Shaping a minibinder for HmuV

An arginine on a strand of HmuV is the landmark of this site: the starting binder's strand, long loop and both helices all come close to it. HmuV is a hemin import ATP-binding protein from Burkholderiales, and the binder has 65 residues. Every structure and outcome here is a computed prediction, untested by experiment.

Target sequence: MLPARELARLVSWVPQQAGSAMALRVLDMVLLGRAPHRRRGSAGHDMRIALAAIERLALQTLALRPFDQLSGGERQRVMLARAIAQEGKLMLLDEPTSDLDLRHQIEAMQAVREIARSRGAAMLVAIHDLALAARFADRLALLAGGRIHADGPWQQVLTPANIRAVYGVDAIVGSDGGIPYVIPVGAGA

Starting binder: MAKVFIYINKKLAKEIAEELKKIAKKNGIDLEKLLEIDDNVSSDDEDIKDILKLVDYFSDLKKKN

Predicted complex (target, then binder):
Amino acid sequence: MLPARELARLVSWVPQQAGSAMALRVLDMVLLGRAPHRRRGSAGHDMRIALAAIERLALQTLALRPFDQLSGGERQRVMLARAIAQEGKLMLLDEPTSDLDLRHQIEAMQAVREIARSRGAAMLVAIHDLALAARFADRLALLAGGRIHADGPWQQVLTPANIRAVYGVDAIVGSDGGIPYVIPVGAGA
Amino acid sequence: MAKVFIYINKKLAKEIAEELKKIAKKNGIDLEKLLEIDDNVSSDDEDIKDILKLVDYFSDLKKKN
Repeated sequence: MLPARELARLVSWVPQQAGSAMALRVLDMVLLGRAPHRRRGSAGHDMRIALAAIERLALQTLALRPFDQLSGGERQRVMLARAIAQEGKLMLLDEPTSDLDLRHQIEAMQAVREIARSRGAAMLVAIHDLALAARFADRLALLAGGRIHADGPWQQVLTPANIRAVYGVDAIVGSDGGIPYVIPVGAGA
Repeated sequence: MAKVFIYINKKLAKEIAEELKKIAKKNGIDLEKLLEIDDNVSSDDEDIKDILKLVDYFSDLKKKN
């Protein structure tokens, strides 16, 4: 049995909540992040934290909109704001850029990194884009089959051998001006 | 299924790993079986690996049950 409150105070963990959260306003969604910290007399403090998270992610004009009326990218920003409001020491973000175009993917990852550093929190981000992962990570972990296949700096983890072993794909890996690239060149046997 | 995780701000790894282990232990989770933990010694690299294993375990529990 998991100690939900103790875990939630340490780890900001935002599962997908498509059905049950659809009618809530953005502000209400972000305030749900405060649930692990709610106590007698905390409502004013919780509201201030939620509004600050909304402002940090530029959601002010959407605060009163129902969550189910938002675009996919707007929804992802709301879920990030909710995780920020939770004030966990570890934030778990499950593919926070998957519905975003390239510009917004970069902006979202920059915001995640800035929040982690300014607040003193660690971020653990599940991400499919290998080049984006390499660009923003202090450290990567490649999990396959329930085990850590490789872990370390991106240069040691995103090797052609590891990519072939885990994804079944041949790839060219390198960097240009310090910016990593991963170019799939064929499916392996 | 293969997953790529990135870790940002790894300087907090030891504190976070210790707190996750305490939560798991209080709830009867067999840390030795789950993490293959070496007694009483961890580095920043091992703390991050422990965090990833515990996160994966907790995430699977929420998805499967």

That landmark is target Arg139. Edits are always in the binder, and each variant is built on and compared with the best design so far.

Do tyrosine in place of Glu15, glutamine in place of Ile16, aspartate in place of Glu19 and arginine in place of Lys62 weaken binding? In the start, Glu15 forms a salt bridge with target Lys89, Ile16 touches target Lys89 and Leu90, Glu19 meets target Leu10, and Lys62 rests on target Trp13. Yes, predicted binding is weaker. The variant has no reliable pose, though giving up a charge pair and a nonpolar contact may contribute.

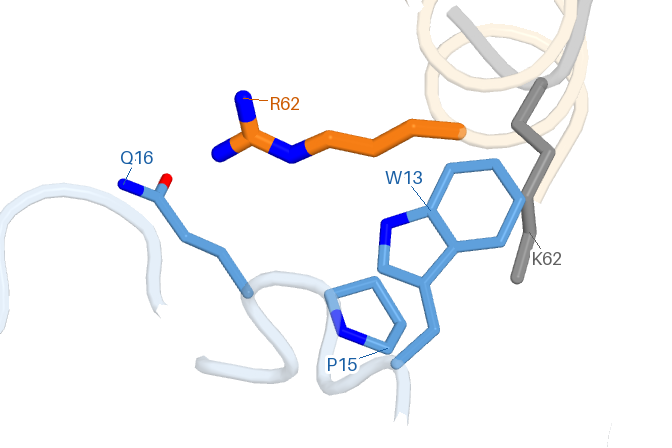
Arginine in place of Lys62, overlaid on the earlier pose near target Trp13, Pro15 and Gln16, with the old side chain gray, the new one orange and target residues blue. The close-ups each come from a single predicted structure, whose polar contacts are dashed; the text goes by what most predictions agree on, which may be fewer bonds.

What is the verdict on phenylalanine in place of Lys3, tyrosine in place of Ile6, glutamine in place of Glu15 and tryptophan in place of Glu19? Lys3 bonds through its backbone to target Leu143, Ile6 sits among target Val125, Ile127, Ala133, Phe136, Ala137 and Leu140, and the glutamates meet target Lys89 and Leu10. Unfavorable: modelled binding weakens. Its placement is uncertain, but a large, polar-tipped tyrosine may suit that greasy pocket poorly.

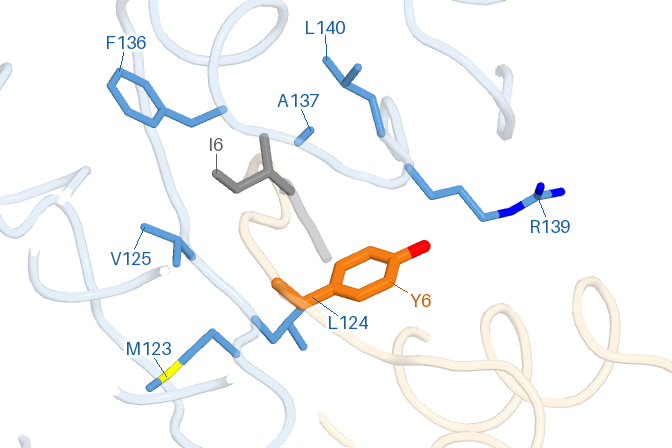
Tyrosine in place of Ile6, overlaid on the earlier pose near target Val125, Phe136, Ala137 and Leu140.

What should we expect from proline in place of Ala2, alanine in place of Val4, glutamine in place of Asn27 and valine in place of Ile37? Ala2 touches target Tyr167, Val4 target Leu130 and Leu140, and Asn27 the target's first residues, while Ile37 has no steady partner. The edits are expected to enhance binding, and all carry forward. Ala4 keeps a backbone hydrogen bond to target Ile127 but loses the leucines, Gln27 retains only target Pro3, and Pro2 and Val37 make no lasting contact. These contacts do not explain the gain.

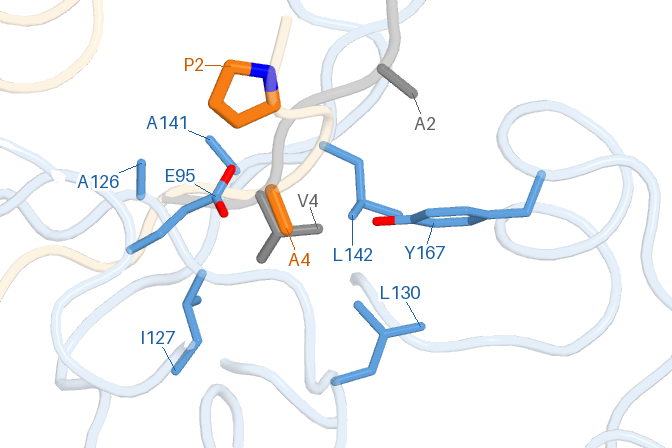
Alanine in place of Val4 and proline in place of Ala2, near target Ile127, Leu130 and Tyr167.

Is a variant with phenylalanine in place of Tyr7, alanine in place of Val55 and tryptophan in place of Phe58 a stronger or weaker binder? The old residues lie against target Ala122, against Leu92 and Leu124, and against Leu7, respectively. It is predicted to be stronger, and becomes the best design so far. Phe7 keeps its backbone bonds to target Asp138 and Arg139 and adds Leu124, which Ala55 leaves; Trp58 stays on target Leu7. A ring without a hydroxyl may suit this nonpolar patch, though no edit is isolated.

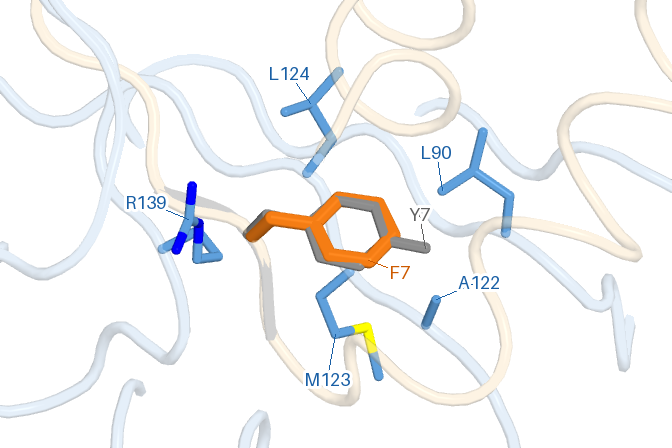
Phenylalanine in place of Tyr7, near target Ala122, Leu124 and Arg139.

Is binding lost with valine in place of Ala4, glutamate in place of Ile23 and phenylalanine in place of Leu52? Ala4 bonds to target Ile127, Ile23 touches target Glu6 and Leu7, and Leu52 covers target Leu124 and Ile148. Yes, computed binding declines sharply. No dependable pose emerges; an acid beside target Glu6 could repel, and the larger residues could crowd the interface.

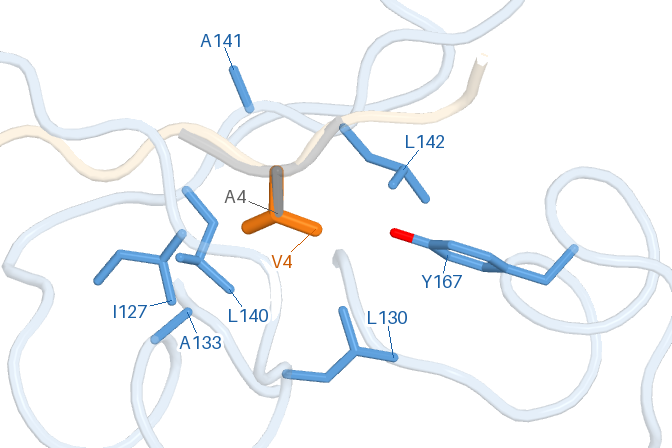
Valine in place of Ala4, near target Ile127, Leu130 and Leu140.

Which way does affinity shift with phenylalanine in place of Pro2, valine in place of Ala4, valine in place of Leu12 and phenylalanine in place of Leu20? Pro2 now rests on target Val166 and Tyr167, Ala4 bonds to target Ile127, Leu12 spans target Gly120 to Ala122, and Leu20 meets target Leu10. Downward: predicted affinity drops steeply. The binder cannot be placed with confidence. Val4 recurs in a large loss, which casts suspicion on it without proving it responsible.

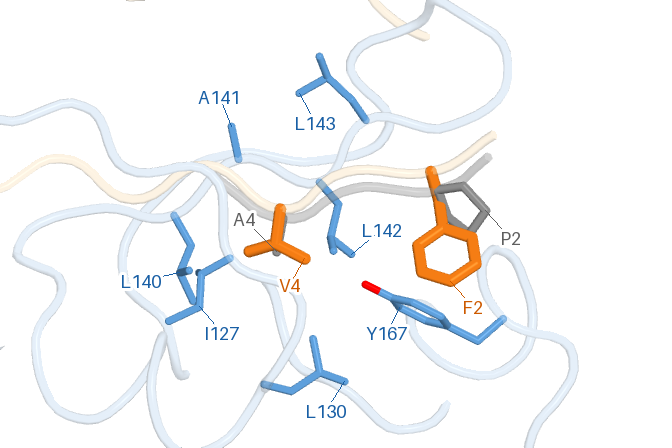
Valine in place of Ala4 and phenylalanine in place of Pro2, near target Ile127, Leu130 and Tyr167.

Do serine in place of Glu32 and lysine in place of Asp60, two positions without steady target contact, weaken binding? No, modelled binding is stronger, and both edits are kept. Neither new residue engages the target, but binder Lys49 and Lys63 gain salt bridges to target Asp151 and Asp94, while binder Ser43 loses its bond to Asp151. Shedding negative charge may help indirectly near those aspartates.

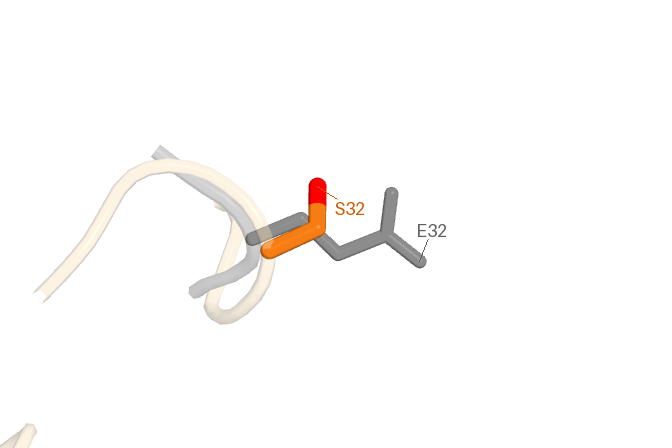
Serine in place of Glu32, with no target residue close enough to draw.

How do tyrosine in place of Phe7 and arginine in place of Glu36 fare? Phe7 touches target Ala122, and Glu36, in the long loop, forms a salt bridge with target Arg147. Very unfavorably: predicted binding is much weaker. Tyr7 now leans on target Leu124 and Arg139, while Arg36 keeps backbone bonding but puts a positive charge beside target Arg147. Repulsion is a likely cause, and the restored hydroxyl may share the blame.

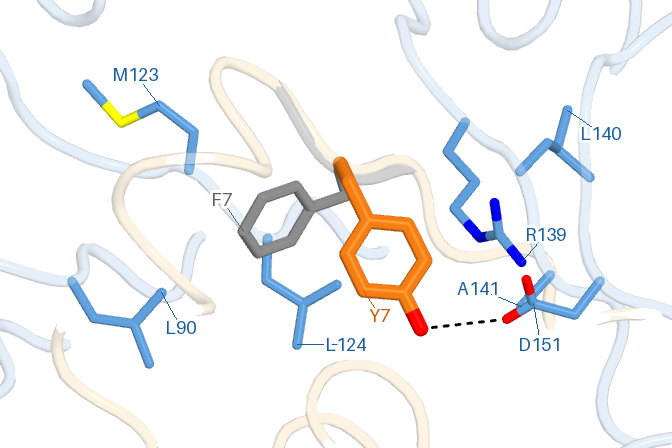
Tyrosine in place of Phe7, near target Leu124, Arg139 and Asp151.

What is the expected effect of lysine in place of Pro2, lysine in place of Asn9, aspartate in place of Leu12 and glutamate in place of Lys62? Pro2 touches target Val166 and Tyr167, Asn9 bonds to the backbone of target Ala116 and Ala121, Leu12 covers target Gly120 to Ala122, and Lys62 meets target Trp13. Binding is expected to diminish greatly. With no trustworthy pose, we can only infer that charges suit these largely uncharged spots poorly.

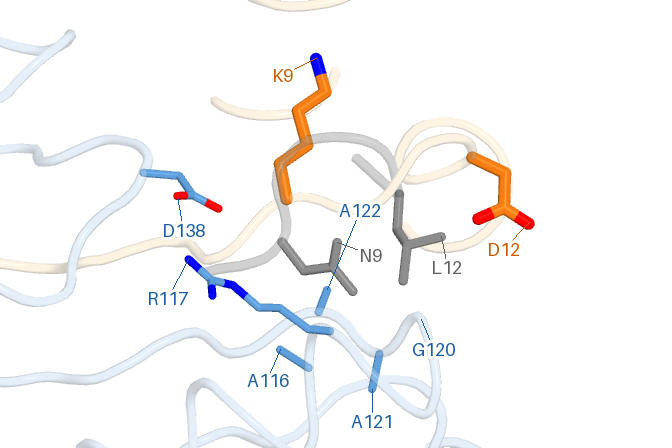
Lysine in place of Asn9 and aspartate in place of Leu12, near target Ala116, Gly120, Ala121 and Ala122.

Do aspartate in place of Glu19 and threonine in place of Ala55 give a stronger or weaker binder? Glu19 touches target Leu10 and now pairs with target Lys89, while Ala55 sits on target Leu92. The prediction is a weaker one. Asp19 only grazes Leu10 and loses the salt bridge, probably because it is shorter. Thr55 adds target Leu124 but brings a hydroxyl among leucines.

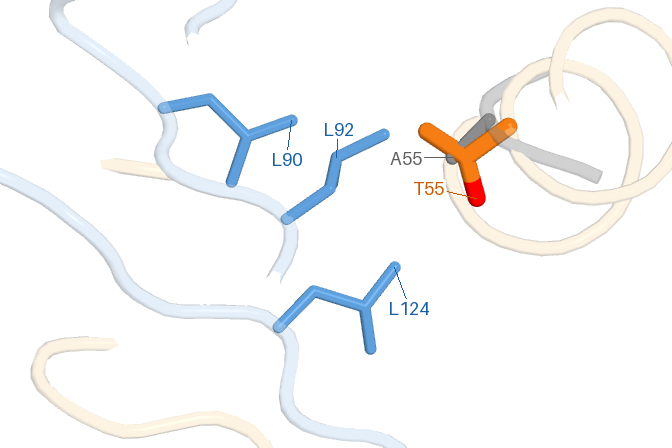
Threonine in place of Ala55, near target Leu90, Leu92 and Leu124.

Is binding lost with phenylalanine in place of Lys3, valine in place of Gln27, aspartate in place of Leu35 and isoleucine in place of Leu52? Lys3 bonds to target Leu143, Gln27 touches target Pro3, and both leucines press on target Leu143 and Ile148. Yes, modelled binding falls a long way. Phe3 keeps the backbone bond and Val27 adds target Met1 and Leu2, but Asp35 loses contact and Ile52 holds only target Leu124. Uncovering the greasy Leu143 and Ile148 surface probably costs most.

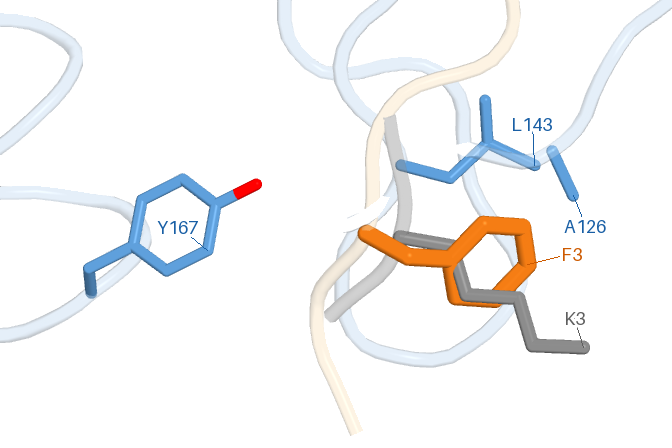
Phenylalanine in place of Lys3, near target Ala126, Leu143 and Tyr167.

Where does affinity go with asparagine in place of Gln27, lysine in place of Leu31 and phenylalanine in place of Ile48? Gln27 touches target Pro3, Leu31 has no regular partner, and Ile48 meets target Arg139. Upward: predicted affinity rises, and this is now the best design so far. Phe48 spreads over target Arg139, Leu140, Ala141 and Asp151, Asn27 adds a hydrogen bond to target Glu6, and Lys31 stays clear. The broad ring plausibly covers this strand surface better, though the new bond may also count.

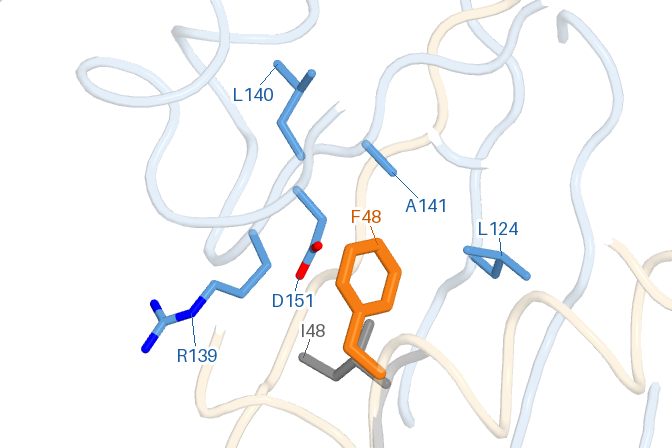
Phenylalanine in place of Ile48, near target Arg139, Leu140, Ala141 and Asp151.

Do valine in place of Glu36 and phenylalanine in place of Ile51 weaken binding? Glu36 pairs with target Arg147, and Ile51 just brushes target Leu90 and Leu124. Yes, computed binding is far weaker. The pose is unresolved, but valine cannot form the salt bridge, and the ring may lack room.

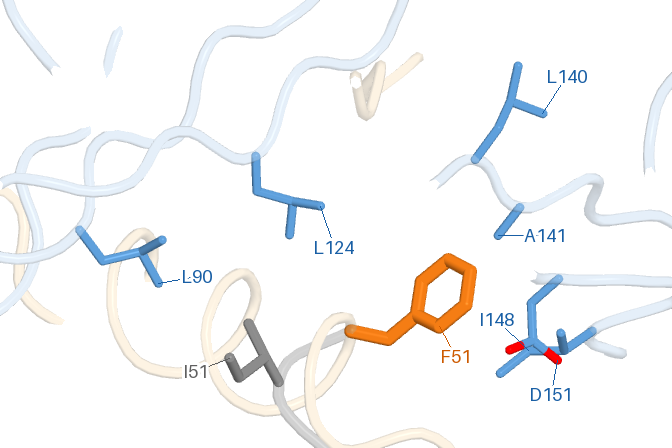
Phenylalanine in place of Ile51, overlaid on the earlier pose near target Leu90, Leu124 and Ile148.

What is the verdict on aspartate in place of Lys3, aspartate in place of Val37, tyrosine in place of Asp38 and threonine in place of Ser43? Lys3 bonds to target Leu143, Val37 now touches target Ile148, Asp38 engages target Arg147, Ile148 and His149, and Ser43 has no steady partner. Strongly unfavorable, by prediction. Asp3 adds target Tyr167 and Thr43 bonds to target Arg139 and Asp151, but Asp37 leaves Ile148 and Tyr38 merely rests on it. Losing the salt bridge and hydrogen bonds of Asp38 likely outweighs the additions.

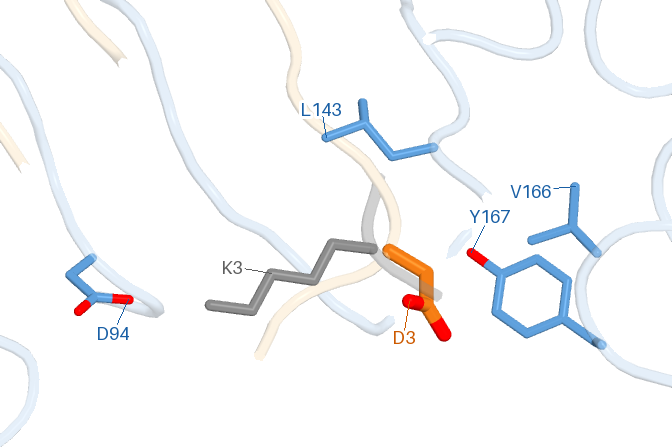
Aspartate in place of Lys3, near target Leu143, Val166 and Tyr167.

What should isoleucine in place of Ala4 and tryptophan in place of Ile8 do to binding? Ala4 bonds to target Ile127, and Ile8 touches target Arg113 and Met123. They are expected to diminish it. Ile4 reaches a nonpolar cluster including target Leu130 and Leu140, and Trp8 adds target Ala116, Arg117 and Asp138, yet binder Asn9 loses its bond to Ala116. The extra bulk may strain the strand's fit.

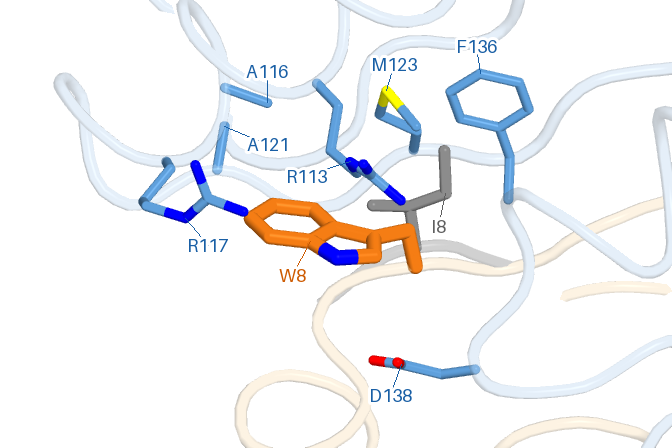
Tryptophan in place of Ile8, near target Arg113, Ala116, Arg117 and Met123.

The best design overall is the variant that introduced Phe48. It has a confidently modelled interface and is predicted to bind far better than the start. It carries Pro2, Ala4, Phe7, Lys31, Ser32, Val37, Phe48, Ala55, Trp58 and Lys60, with Asn27 restored.

Final binder: MPKAFIFINKKLAKEIAEELKKIAKKNGIDKSKLLEVDDNVSSDDEDFKDILKLADYWSKLKKKN

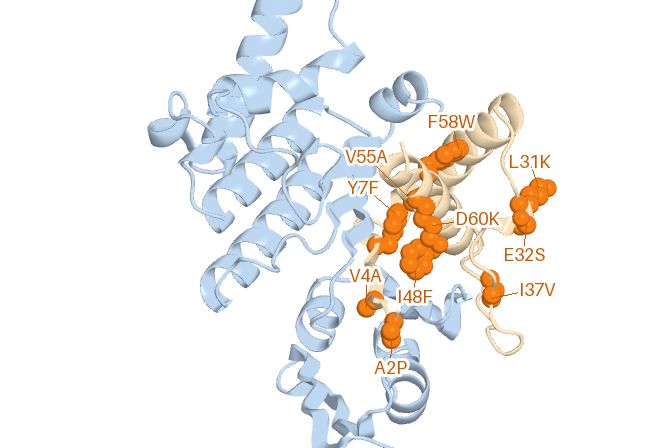
The final complex, with the target pale blue, the binder pale orange and side chains that differ from the start as orange spheres.

The predictions favor a binder whose residues 3 to 8 pair backbone to backbone with the target's strands. They favor alanine at 4, isoleucine in the nonpolar pocket at 6, phenylalanine at 7 and asparagine at 9 to bond with the target backbone. Leucines at 35 and 52 cover target Ile148, while acids at 36 and 38 answer target Arg147. Phenylalanine at 48 lies over target Arg139, with alanine at 55 and tryptophan at 58 against target leucines.

They disfavor extra bulk along the binder's strand, charges on nonpolar contacts, and loss of the acids facing target Arg147 and Lys89. Because every variant combines edits, these preferences for individual positions remain inferences.